The target is an ABM domain-containing protein from Actinomycetes.

Target sequence: MITFVNRFTLTGEAEEFEKAFDSTAAFLRAQPGLIKYTLSRQLDEPTSYINIALWESADALRAALAHPDFGNHAKAMRGLAESQGAVFGPRLSFDAPVAEAA

Starting nanobody, numbered sequentially along the chain: EVQLVESGGGLVQPGGSLRLSCAASGRTFSLYYMGWFRQAPGKGRELVASINLGKGTTYYPDSVEGRFTISRDNAKRMVYLQMNSLRAEDTAVYYCAASGNRGTDFLYDYWGQGTQVTVSS

The two are predicted to dock like this:
Amino acid sequence: MITFVNRFTLTGEAEEFEKAFDSTAAFLRAQPGLIKYTLSRQLDEPTSYINIALWESADALRAALAHPDFGNHAKAMRGLAESQGAVFGPRLSFDAPVAEAA
Amino acid sequence: EVQLVESGGGLVQPGGSLRLSCAASGRTFSLYYMGWFRQAPGKGRELVASINLGKGTTYYPDSVEGRFTISRDNAKRMVYLQMNSLRAEDTAVYYCAASGNRGTDFLYDYWGQGTQVTVSS
Repeated sequence: MITFVNRFTLTGEAEEFEKAFDSTAAFLRAQPGLIKYTLSRQLDEPTSYINIALWESADALRAALAHPDFGNHAKAMRGLAESQGAVFGPRLSFDAPVAEAA
Repeated sequence: EVQLVESGGGLVQPGGSLRLSCAASGRTFSLYYMGWFRQAPGKGRELVASINLGKGTTYYPDSVEGRFTISRDNAKRMVYLQMNSLRAEDTAVYYCAASGNRGTDFLYDYWGQGTQVTVSS
């Protein structure tokens, strides 16, 4: 299991960016190995976003991002923000063993 | 924009060697990674080598490690793939790819047209 972190700096409007991101995410949700993602907006710098995605494997993530159609699905999002991505393997973790309230 | 042109593909016997070349042109100053992918019929694109153009660090999947070597010549804007001990399973179209993403060799923005490598006795 690996983590894909992608930081975005808006060059366009936030509402348009979020819609475009969701369209790109729809393509990625159809690819094997995507577990979960959360797109978050920086509280004290609203032109900054971060997406944190969990993938089953490095191979699954590479295949999704190298898919010939990925660029077409990501085009609108790329026109609305600059991005910087990085991939991380787990080192230290903690899971609460008891259910917690939301 | 960046354009990538592969060369050096061809027919080779099992156990043989082949060297692929990739010439990059255009706004190459913005590139951080280059890599080689391959695609066999009915399969997806598989990364077989990548190189960080600044640091020179490389990555290989287990299927080719020890057999394939990526290298760069930044002054000539060239990246090479030396393929040794070739097997029938290495038969594929090989694509050069380049990335403007500083933090990862997973995301590639530019792709070449591909060059065929066929390993057959």

Every structure and binding outcome described here is a computational prediction, not a measurement.

## Design 1

With Y108->I in CDR3, the nanobody is predicted to bind more tightly, and this becomes the running best. The tyrosine has no steady contact, whereas the isoleucine's backbone hydrogen-bonds to target R78. Binder L107 trades target F70 for F4, and binder D105 loses its backbone hydrogen bond to target R62. The smaller side chain may let the loop settle differently.

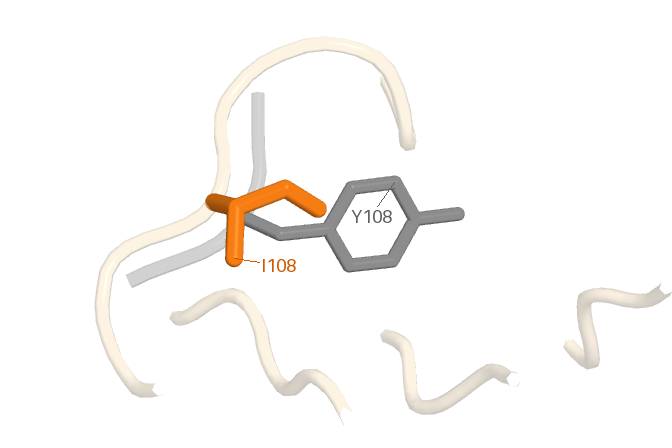
Y108->I, with no target residue near enough to draw; close-ups show old side chains in gray, new ones in orange and target residues in blue. These views use one predicted model apiece and draw its polar contacts as dashes; the text counts only contacts that most of the models share.

## Design 2

D105->E + F106->L + I108->Y underperforms badly in silico, with no reliable pose. It disturbs D105's salt bridge with target R62, replaces the ring lying against target A58, L61, R62 and V87, and undoes the previous mutation. Their effects cannot be separated.

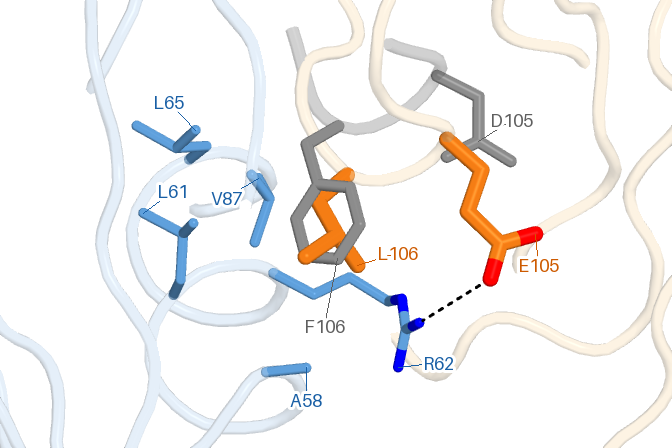
F106->L and D105->E beside target A58, L61, R62 and V87.

## Design 3

N101->D is far less likely to bind, by the model, which cannot place it with confidence. The asparagine hydrogen-bonds to target Q84 and the backbone of G85. Aspartate has the same shape but is charged and cannot donate a side-chain hydrogen bond, which probably suits this strand poorly.

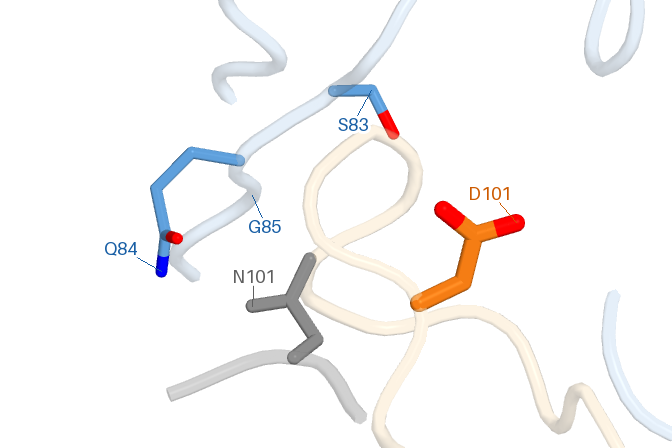
N101->D, overlaid on the earlier pose, with target S83, Q84 and G85.

## Design 4

R102->K leaves predicted affinity about the same and is not kept. Both side chains are long and positive, and both only graze target Q84.

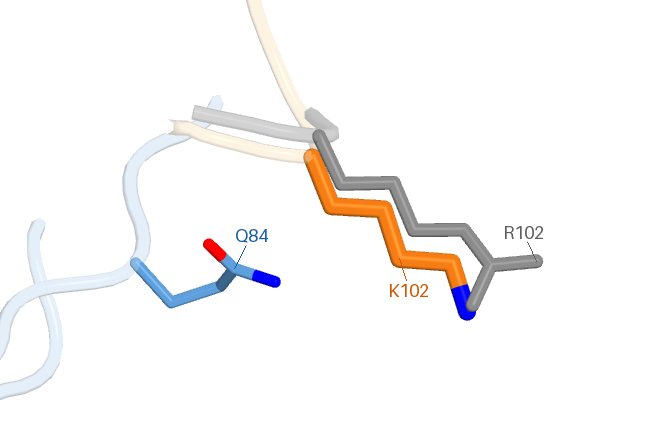
R102->K next to target Q84.

## Design 5

N52->D + G100->E + L107->W is predicted to bind much more tightly and becomes the running best. The leucine reaches target F4 and L65; the broader tryptophan adds F70 and M77, a hydrophobic set well suited to a large ring. E100 rests against target R78, an opposite charge, where glycine made no steady contact. Position 52, in CDR2, lacks a stable contact before and after.

The pose also shifts: binder N101 gains hydrogen bonds to target N6 and S83, and binder R102 pairs backbone to backbone with that serine. The tryptophan is an attractive explanation, but no mutation is isolated here.

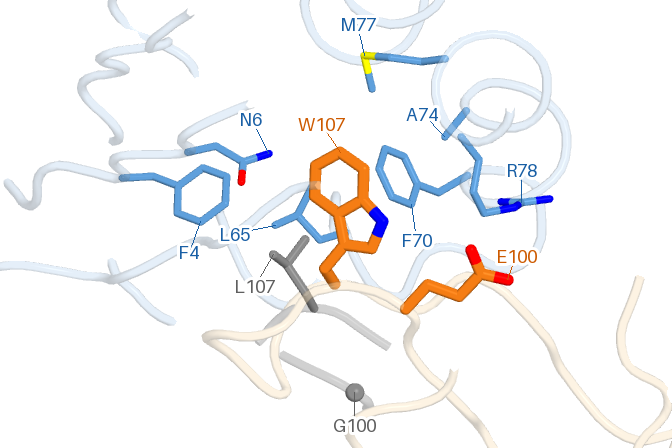
L107->W and G100->E with target F4, L65, F70, M77 and R78.

## Design 6

F106->Y outperforms the running best in silico and takes its place. Both rings lie against target A58, L61, R62 and V87. Tyrosine preserves that aromatic packing and adds a hydroxyl, but the unchanged contacts do not explain the gain.

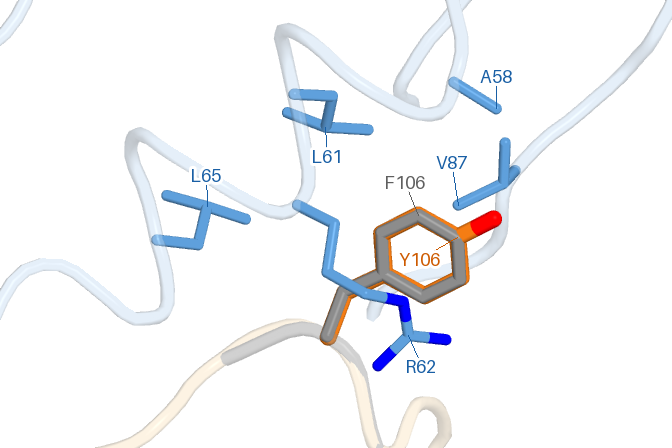
F106->Y among target A58, L61, R62 and V87.

## Design 7

For D105->P + Y106->S + Y110->V, predicted affinity is far lower, and no dependable pose emerges. The design removes the charge that pairs with target R62, the ring at 106, and the tyrosine that packs against and hydrogen-bonds to target R78. Any of these losses could matter.

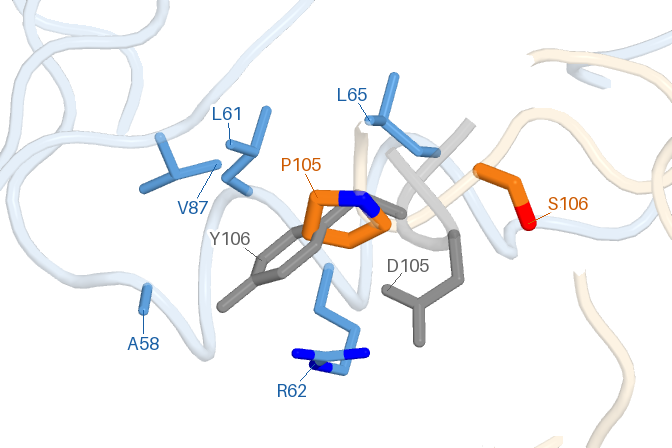
Y106->S and D105->P near target A58, L61, R62 and V87.

## Design 8

G103->S is predicted to bind much more weakly. Glycine and serine alike just brush target Q84 and G85, so the contacts offer no explanation. The loop may need a backbone conformation that glycine adopts more easily.

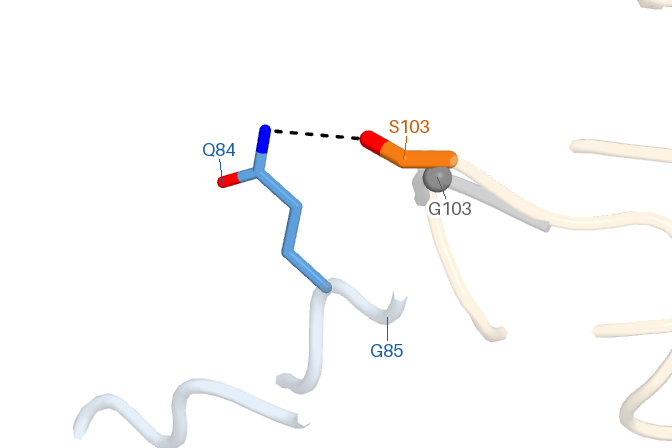
G103->S alongside target Q84 and G85.

## Design 9

Y106->V underperforms the running best in silico. Valine keeps target V87 but loses A58, L61 and R62. It is hydrophobic, yet apparently too short to bridge the helix and strand as the ring does.

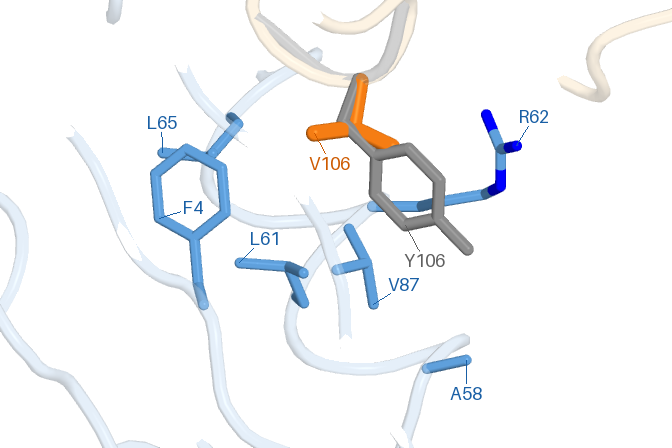
Y106->V with target A58, L61, R62 and V87.

## Design 10

By the model, G103->E + Y106->Q + Y110->Q is much less likely to bind, and its pose is uncertain. Flexible polar chains replace the tyrosines that lie against target L61 and R78, among other residues. The design also gives up the glycine already shown to be sensitive.

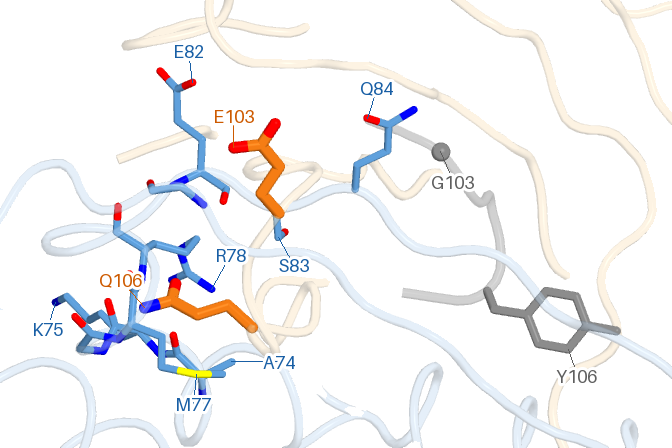
Y106->Q and G103->E, overlaid on the earlier pose, with target residues including M77, R78, E82 and Q84.

## Design 11

Predicted affinity is lower with T104->Q. Glutamine keeps threonine's contact with target G85 and also reaches F4. Binder N101 gains packing against target S83, while the backbones of binder R102 and D105 gain hydrogen bonds to target G85 and R62, respectively. These additions do not account for the decline; perhaps the compact threonine holds the loop's shape better.

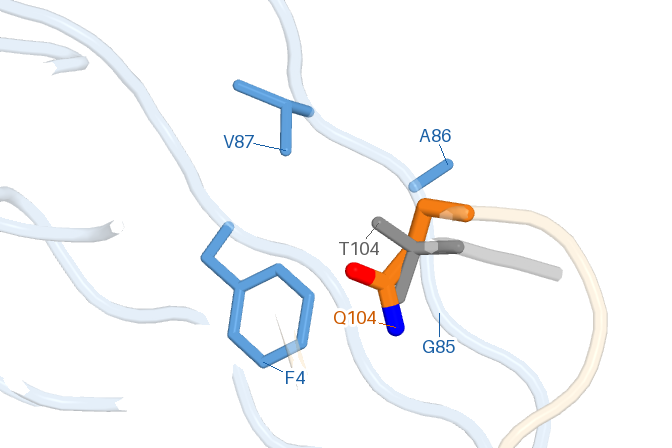
T104->Q beside target F4, G85, A86 and V87.

## Design 12

Y106->L is predicted to bind more weakly. Leucine holds target L61 and R62 but loses A58 and V87, and binder D105 loses its salt bridge with that arginine. Binder T104 and W111 pick up target F4 and P68, respectively, evidently without compensating. Like valine, leucine covers only part of the ring's footprint.

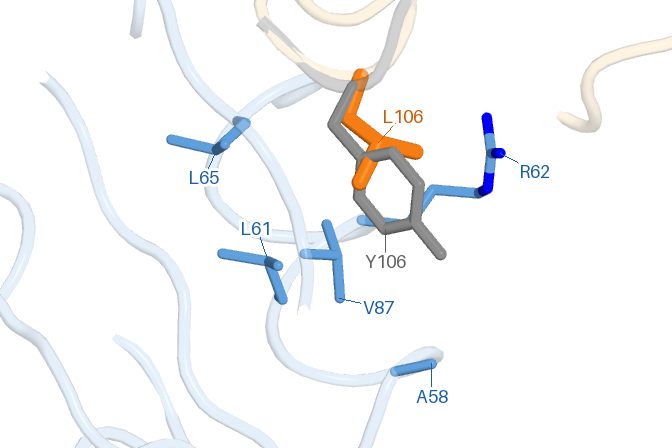
Y106->L against target A58, L61, R62 and V87.

## Design 13

N101->A + I108->V + D109->Y falls far short of the running best in silico and has no convincing pose. Alanine cannot make the asparagine's hydrogen bonds to target N6, S83 and G85, and tyrosine cannot replace D109's salt bridge with target R78. Valine shortens I108, which by now lies against target A66 and shares a backbone hydrogen bond with target L65. The blame cannot be assigned to one change.

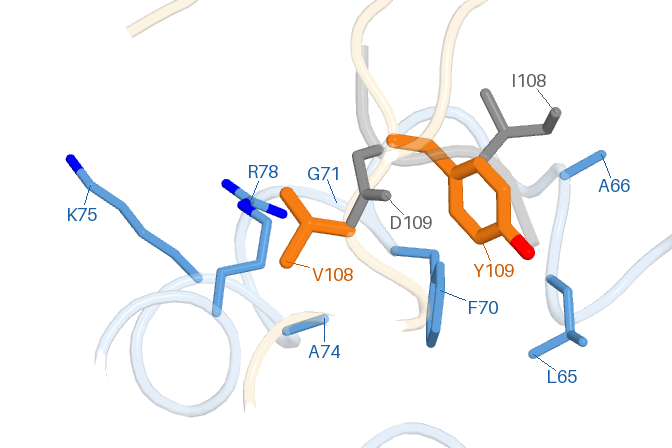
D109->Y and I108->V, overlaid on the earlier pose, with target L65, A66, F70 and R78.

## Design 14

G103->P + Y106->W + Y110->N is far less likely to bind, by the model, and finds no trustworthy placement. Proline constrains the backbone at the glycine, and asparagine removes the ring against target R78. With those changes present, the result says little about tryptophan at 106.

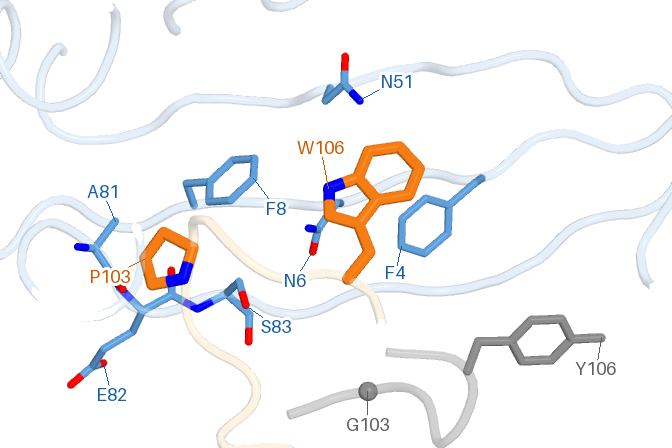
Y106->W and G103->P, overlaid on the earlier pose, with target residues including F4, N6, E82 and S83.

## Design 15

Predicted affinity is much lower for N101->S + G103->L + D105->Y, with no pose to rely on. Serine is probably too short for the asparagine's hydrogen-bond network, leucine adds bulk at the glycine, and tyrosine removes the charge facing target R62.

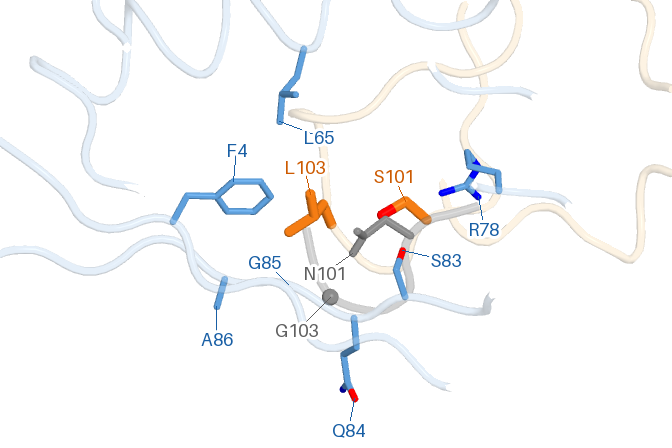
N101->S and G103->L near target S83, Q84 and G85.

## Design 16

R102->M + T104->L + I108->Y is predicted to bind far more weakly. In the running best, R102 forms a salt bridge with target E82, pairs with the backbone of S83 and packs against Q84. Methionine retains none of this, and Y108 loses target L65 and A66. Binder E100 also lets go of target R78, and N101 of target N6 and S83. L104 adds target F4 and A86, and binder R45 meets target A66, but this extra packing seems a poor exchange.

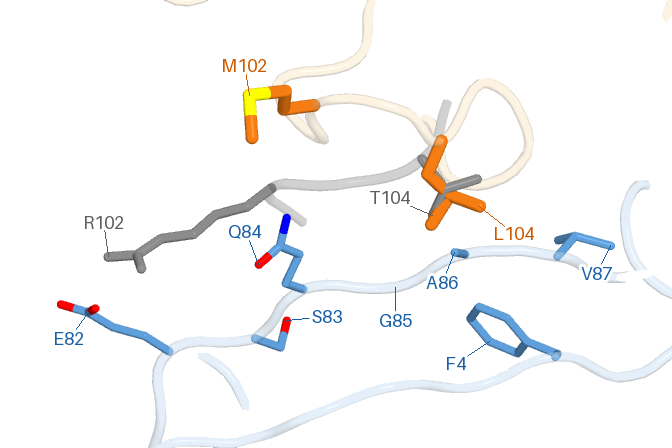
T104->L and R102->M along target F4, E82, S83, Q84 and G85.

## Design 17

W107->T underperforms severely in silico, leaving the model unsure of the pose. A small polar side chain presumably cannot cover target F4, L65, F70 and M77. This single mutation supports the view that the tryptophan anchors the interface.

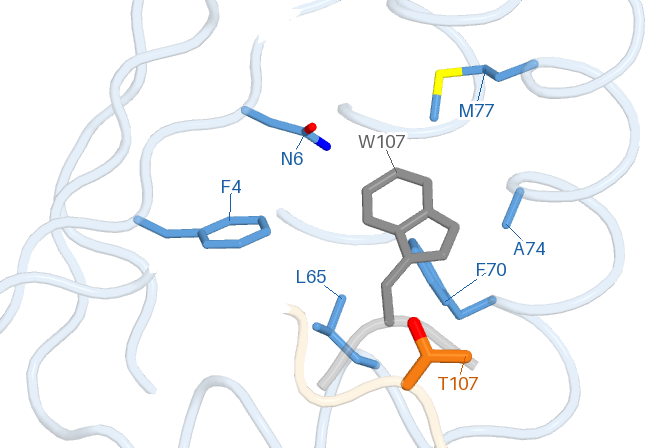
W107->T among target F4, L65, F70 and M77.

## Design 18

With I108->F, predicted affinity is much lower. Phenylalanine loses both the packing against target A66 and the backbone bond to target L65. Binder W107 trades that leucine for target R78, while binder E100 and N101 lose target R78 and N6, respectively, although binder D105 gains a backbone bond to target R62. Like tyrosine here, the ring finds no lasting contact, suggesting that its bulk unsettles the loop.

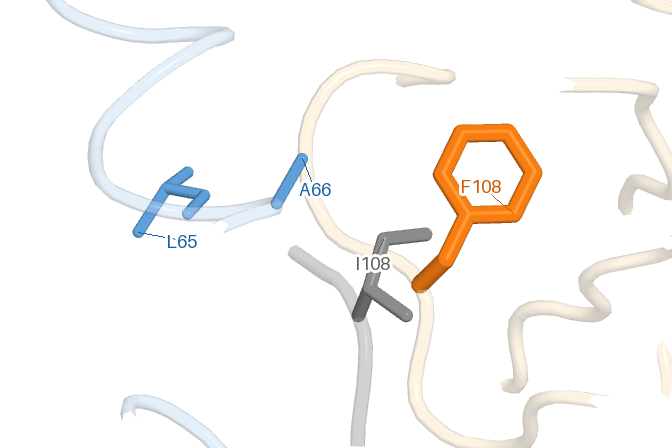
I108->F beside target L65 and A66.

## Design 19

D109->Q is much less likely to bind, by the model, and yields no credible pose. Aspartate packs against target R78 and forms a salt bridge with it. Glutamine is longer and neutral, so the lost charge pairing is the likely cause.

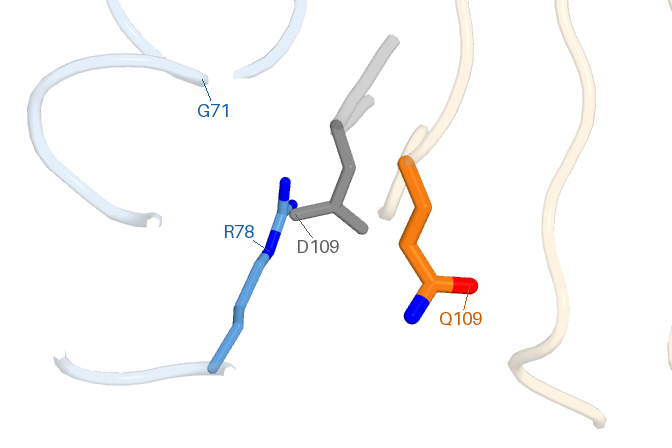
D109->Q with target G71 and R78.

## What the target asks of a binder

The best design overall is design 6, carrying N52->D + G100->E + F106->Y + L107->W + Y108->I. It is predicted to bind much more tightly than the starting nanobody, with a confidently modelled interface.

Final sequence: EVQLVESGGGLVQPGGSLRLSCAASGRTFSLYYMGWFRQAPGKGRELVASIDLGKGTTYYPDSVEGRFTISRDNAKRMVYLQMNSLRAEDTAVYYCAASENRGTDYWIDYWGQGTQVTVSS

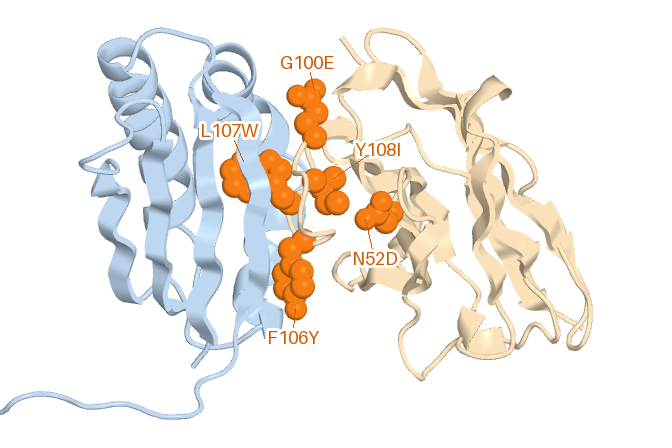
The final complex, with the target in pale blue, the binder in pale orange and the mutated side chains as orange spheres.

The predictions favor a CDR3 with two aromatic anchors: tyrosine at 106 across target A58, L61, R62 and V87, and tryptophan at 107 against target F4, L65, F70 and M77. Beside them, isoleucine suits 108. Binder framework residues F37, R45, L47 and W111 add packing around target R62, A66 and P68, but are untested.

The favored polar contacts complement the target's charges. Binder D109 pairs with target R78, flanked by binder E100 and Y110; binder D105 pairs with target R62, and binder R102 with target E82. Of these, only D109 is changed alone in the final pose. Position 101 prefers asparagine's neutral amide for hydrogen bonding to the target's strands, with glycine at 103 and threonine at 104.

The predictions argue against shrinking either anchor, placing a ring at 108, neutralizing 109, putting an acid at 101, or giving 103 a side chain, even when the change looks conservative.